Side-chain chemistry in a minibinder for an Rrf2 regulator

The target, an Rrf2 family transcriptional regulator from Alphaproteobacteria: MRLSLHSDYALRILMALAATGRQMSVEEIAGQYGISRNHLAKVAQRLQALGYVSAQRGRGGGLTLARGADDVGVGTVVRQFENLEGLVECMDPATSTCPVCGGCGLQNALGGALAAFLAHLDGYTLTDLVPQPSRFRTLLGVA

The starting binder, 83 residues: SRGLSSAEARALAERYLDAIQELQERRDEEFEARGADEEEFDNDPLYYMAYRHNLAARTALPMGDPNRALDIALEFVEYLRSQ

The two are predicted to dock like this:
């Protein structure tokens, strides 16, 4: 089981901006993480639409945090970028063909596990993901 | 050890990582061109393996371990050969 690339990229953009406390271009972030620029730009547009980042257009433009890092909940970001209703076939009511739907304990067990996973992440803010910004900048190779 | 100085290992690792990054960019362009959805992109094993190796190797370079970065890049090359 892994986070989708959308969620992964969203969190990485936010962590880089929190760690540097400055404007960063999509090109800079993509280069340091080894992410495709086009896909990172799409995720950045979604983060802007959701109110997490601000983007400036034109030469010298880039991204900044639009909220304080303490105000960015990790669980909230994951919920906004993951499709969690399709964890198994029977949890997606639009596509379920499960013959035991409604009589199976698997849906309840997986629903509980998902709820616990998200509840754990709700205890974290973006600040908590970058507890030592200078160490993070060194590991990422940015100033 | 491959008998490379630290500087030689770093230069070689960086060349491999640039090539891996270019592969990721071209793969992303291919998905765009055929209108692939996000789930298809997320489940592409070639892009995912390239991304993971690229990120891990780029982390090793600032930590001053260019041989580790080179090892990681070469692991991806072996993955490609196995495809």

Every structure and binding effect described here is computed, not measured.

The target's site has three parts. Near the N terminus, nonpolar L5 and aromatic Y9 sit among polar R2, S4, H6, D8 and R12. A second stretch, Q32 to K42, includes a loop, G34 to S36, that offers backbone hydrogen bonds. The third surrounds L139, near the C terminus. Each candidate is made from the parent, the best design so far, and compared with it.

Candidate 1. Q24F, Y51N and L55F alter helices 1 and 3. Q24 hydrogen-bonds to the target's G34 backbone, Y51 bonds to target D8 and R12 while lying against L5, Y9 and I35, and L55 touches target Y33. The variant is predicted to engage the target less strongly than the parent. No reliable pose emerges; asparagine may be too short to replace tyrosine.

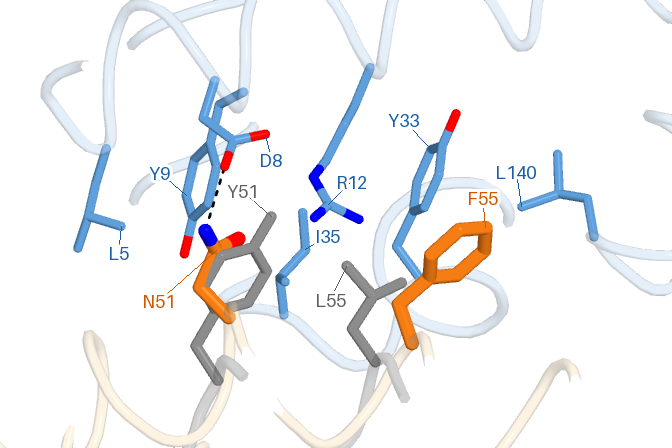
Y51N and L55F near target D8, R12 and Y33, with old side chains gray, new ones orange and target residues blue. The close-ups each come from a single predicted structure, whose polar contacts are dashed; the text goes by what most predictions agree on, which may be fewer bonds.

Candidate 2. E32K and D42R reverse two charges. E32 in helix 1 pairs with target K42, and D42 in helix 2 hydrogen-bonds to target R2, H6 and the L5 backbone. The computed call: binding is down. The pose is uncertain, but target K42 and R2 could repel the new positive charges.

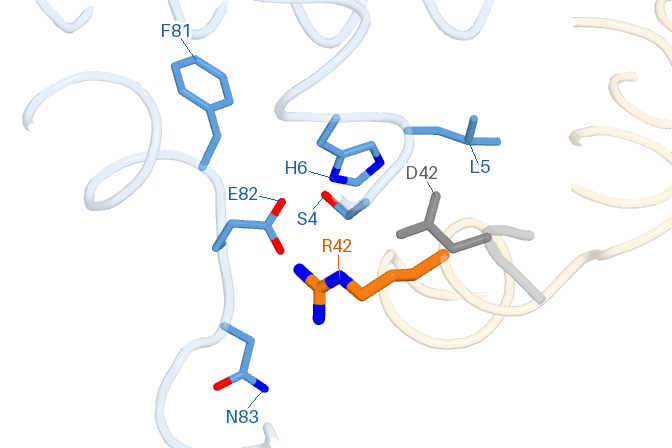
D42R near target S4, L5 and H6.

Candidate 3. D28L and D42T replace two aspartates. D28 in helix 1 bonds to target S36 and the H39 backbone, while D42 holds the target's N-terminal segment. The predicted effect on affinity is detrimental. The new contacts are unresolved, though losing two carboxylates plausibly costs hydrogen bonds.

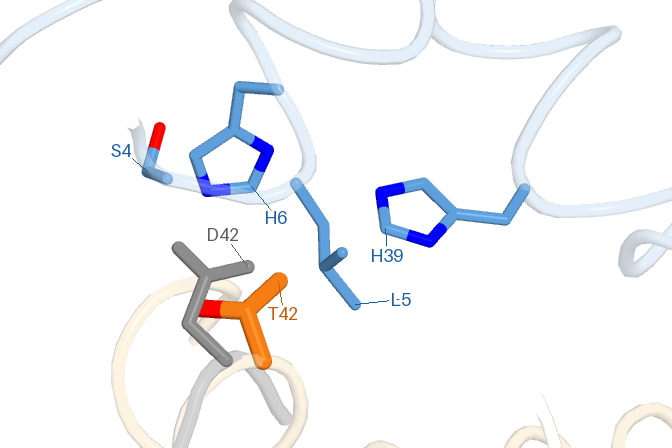
D42T beside target S4, L5, H6 and H39.

Candidate 4. D28L, at the contact with target S36, now accompanies T59L in helix 3, where threonine grazes target L139. This binder is expected to underperform the parent. It cannot be placed reliably. Leucine cannot supply aspartate's hydrogen bonds, but either edit could be responsible.

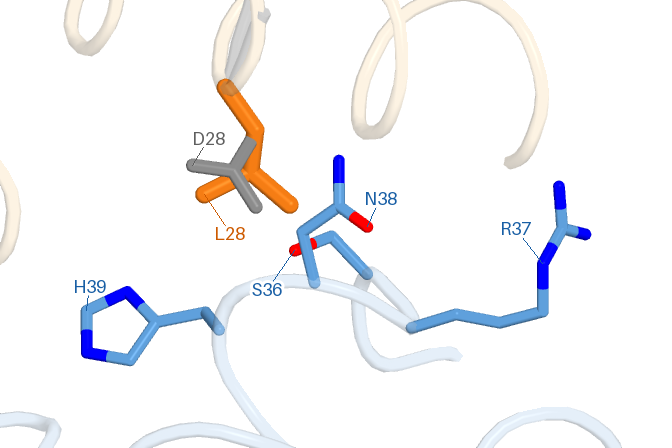
D28L laid onto the parent's pose, near target S36 to H39.

Candidate 5. E25R, D42G and P62K span three helices. E25 forms a salt bridge with target R37, D42 bonds to target H6, and P62 brushes the target's C-terminal end. The set is modelled as unfavorable for binding. Without a dependable pose, charge repulsion and the loss of D42's side chain remain possible causes.

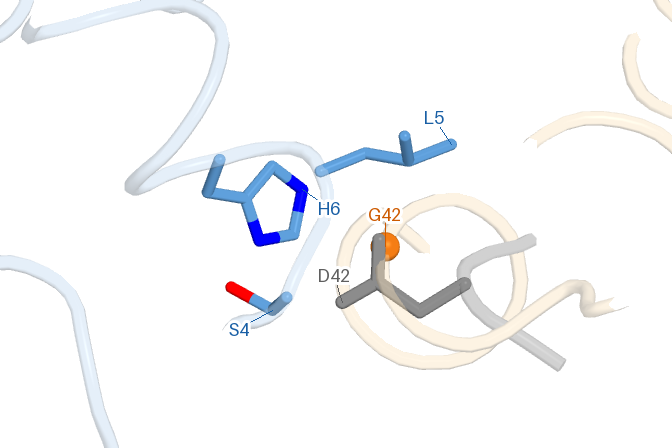
D42G next to target S4, L5 and H6.

Candidate 6. Q21Y replaces a helix 1 glutamine bonded to the target's I35 backbone, and D42V replaces the partner of target H6. The variant is predicted to engage less strongly than the parent. Its placement is unclear; valine's lack of a polar side chain may contribute.

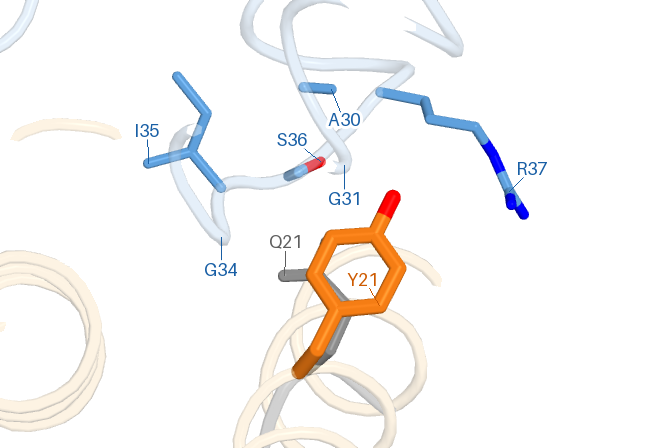
Q21Y beside target G34, I35 and S36.

Candidate 7. N43D and P62N change peripheral residues: N43 grazes target R2, and P62 lightly meets target T138, L139 and G141. The computed call: binding is sharply up, and this becomes the parent. N62 hydrogen-bonds to the backbone of target L139 and L140 and touches G141, while D43 makes no lasting contact. The amide, offering bonds that proline cannot, is a plausible explanation, although the edits are not tested separately.

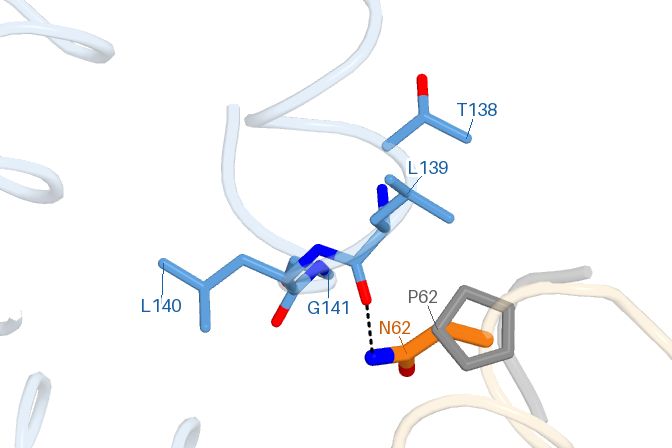
P62N beside target T138 to G141.

Candidate 8. Q24I, Y47L and N62D alter three hydrogen-bonding residues. Q24 reaches target G34, Y47 in helix 3 reaches target Y9 and S36, and N62 reaches target L139 and L140. The predicted effect on affinity is strongly detrimental. No pose is trustworthy, but none of the new side chains can donate a hydrogen bond, which may matter against exposed backbone.

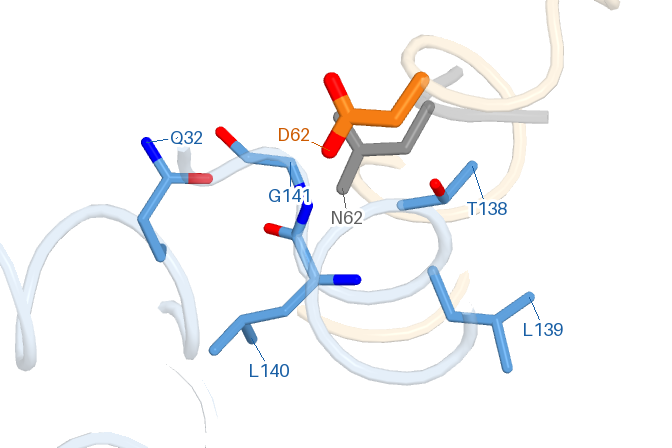
N62D near target L139, L140 and G141.

Candidate 9. D28Q, F41R and L55K come together. D28 bonds to target S36, F41 in helix 2 rests against target L5 and H39, and L55 meets target Y33. This binder is expected to fall far short of the parent. Its geometry is unresolved; placing charges at two nonpolar contacts is probably costly.

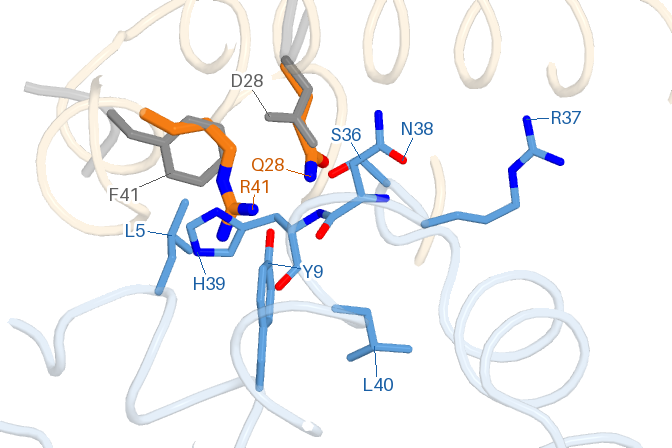
D28Q and F41R laid onto the parent's pose, near target L5, S36 and H39.

Candidate 10. The edits are Q24F, F31R and Y51F. Q24 bonds to target G34, F31 has no stable target contact, and Y51 bonds to target D8 and R12. The combination is modelled as unfavorable for binding. F24 and R31 find no steady partner, while F51 touches target R12, Y33 and I35 without hydrogen bonding. The missing polar bonds likely contribute.

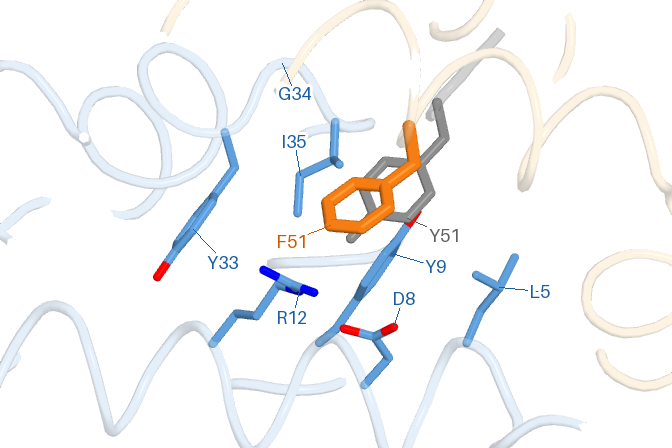
Y51F among target D8, R12, Y33 and I35.

Candidate 11. D28L removes the carboxylate bonded to target S36, and F41D replaces the ring against target L5 and H39. The variant is predicted to engage far less strongly than the parent. L28 leans on target N38 and H39, and D41 scarcely reaches H39. Losing hydrogen bonds and aromatic packing together probably explains the drop.

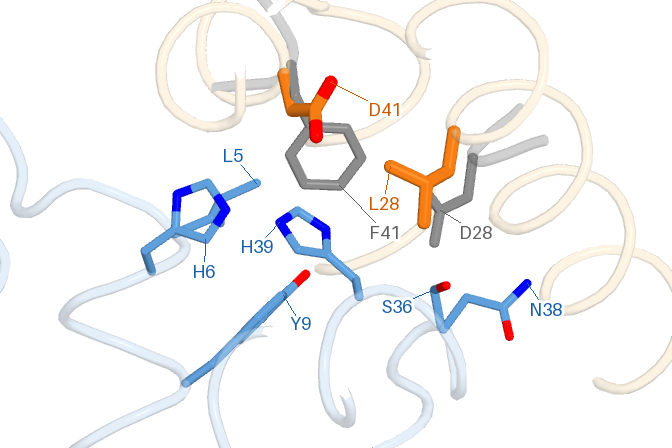
D28L and F41D near target L5, S36, N38 and H39.

Candidate 12. D42E, Y51R and N54D change the partners of target H6, of target D8 and R12, and of target G34, respectively. The computed call: binding is far down. No convincing pose is found. Arginine may be repelled by target R12, and glutamate may overreach where aspartate fits.

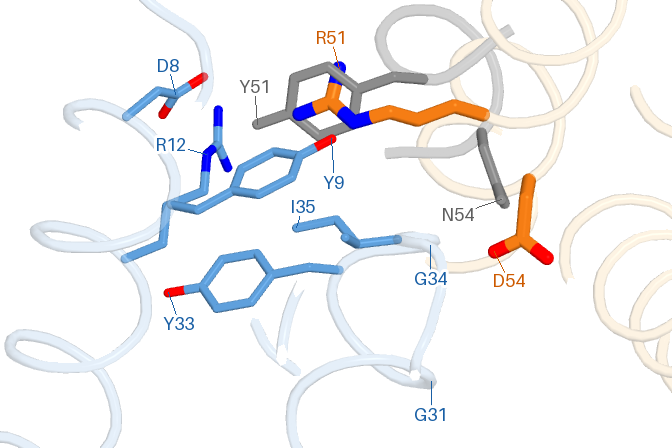
Y51R and N54D near target D8, R12 and G34.

Candidate 13. The edits are F41Y, Y47V and N54T. F41 touches target L5 and H39, Y47 bonds to target Y9 and S36, and N54 bonds to the target's G34 backbone. The predicted effect on affinity is beneficial, and all three edits carry forward. Y41 lies against target Y9 and H39, V47 against L5, and T54 against G34; binder Y51 also gains target Y33. Better packing may offset the lost hydrogen bonds, but no single edit can be credited.

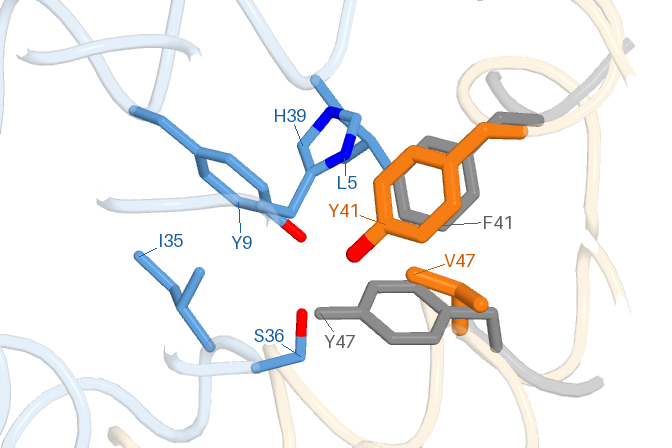
F41Y and Y47V near target L5, Y9, S36 and H39.

Candidate 14. Q24M, D28E and Y41F alter Q24's bond to target G34, D28's bond to target S36, and Y41's contact with target Y9 and H39. This binder is expected to underperform the parent by a wide margin. M24 disengages and F41 keeps only target H39, although E28 bonds to target S36 and N38. Contacts are both gained and lost elsewhere, so they do not readily explain so large a drop.

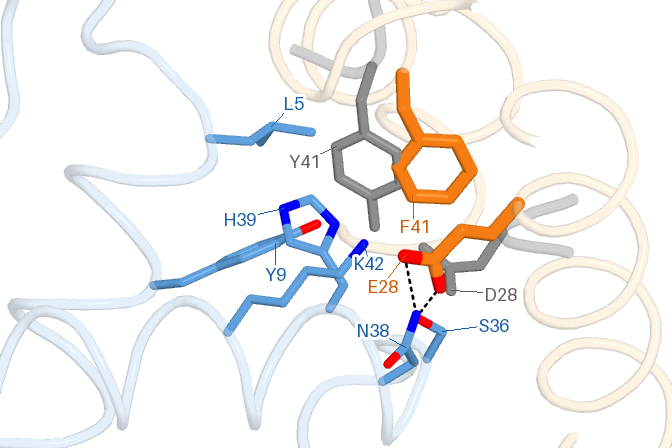
D28E and Y41F near target Y9, S36, N38 and H39.

Candidate 15. E25V accompanies two reversions, D43N and V47Y. E25 pairs with target R37, D43 has no steady partner, and V47 touches target L5. The set is modelled as favorable for binding and becomes the parent. V25 and N43 make no lasting contact, and Y47 meets target S36. Salt bridges to target R37 and K42 disappear, but binder D28 gains backbone bonds to R37 and N38, which may compensate.

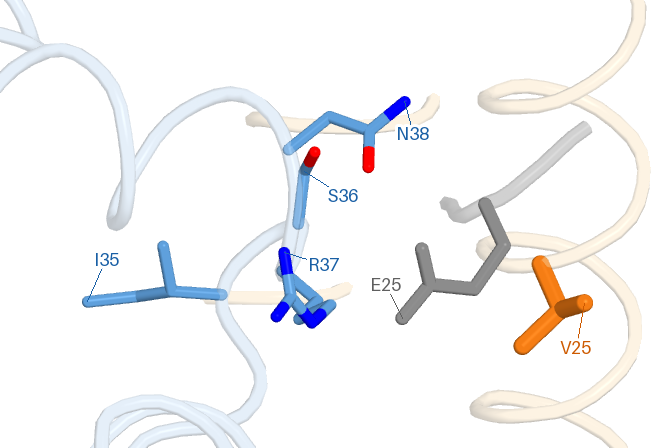
E25V near target I35 to N38.

Candidate 16. D42S shortens the residue now bonded to target H6 and H39, and L55E replaces the leucine against target Y33. The variant is predicted to engage far less strongly than the parent. The pose is uncertain; serine may not reach both histidines, and glutamate may suit the aromatic surface poorly.

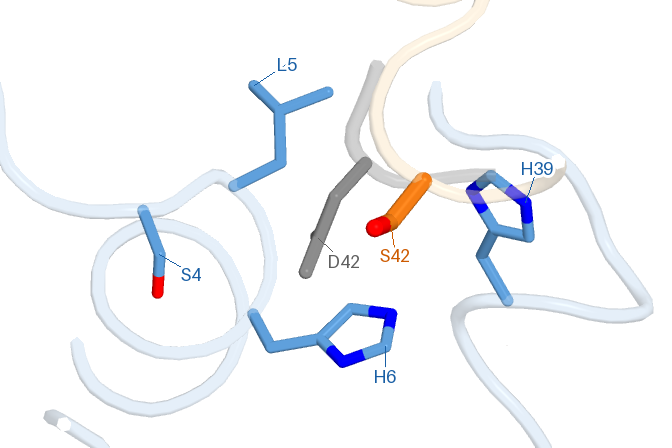
D42S beside target H6 and H39.

The best design is candidate 15, predicted to bind far better than the start. Its net edits are E25V, F41Y, N54T and P62N.

Final sequence: SRGLSSAEARALAERYLDAIQELQVRRDEEFEARGADEEEYDNDPLYYMAYRHTLAARTALNMGDPNRALDIALEFVEYLRSQ

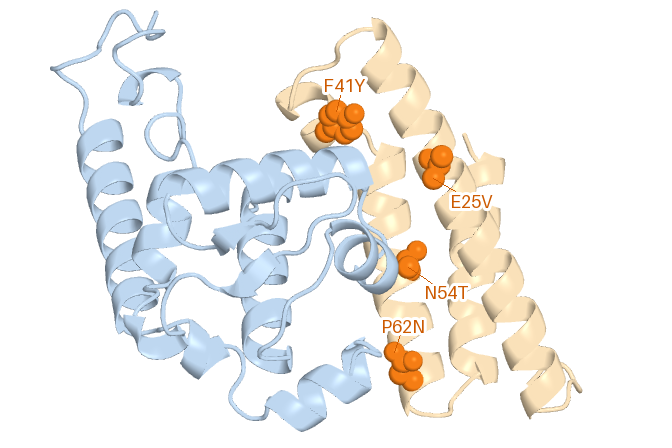
The final complex, target pale blue and binder pale orange, with side chains that differ from the start as orange spheres.

The predictions favor polar binder side chains that reach the target's backbone: Q24 at target G34, D28 at target R37 and N38, D42 at target H6, and N62 at target L139 and L140. They also favor tyrosine at binder 51, which combines packing with bonds to target D8 and R12, an aromatic ring at 41, and leucine at 55 against target Y33. Binder positions 25, 43, 47 and 54 appear more tolerant, and the salt bridges to target R37 and K42 seem dispensable.

The predictions disfavor designs that replace either key aspartate, even with glutamate, make binder position 24 nonpolar, or put charge at 41, 51 or 55. Because every candidate combines edits, these preferences for individual positions remain inferences.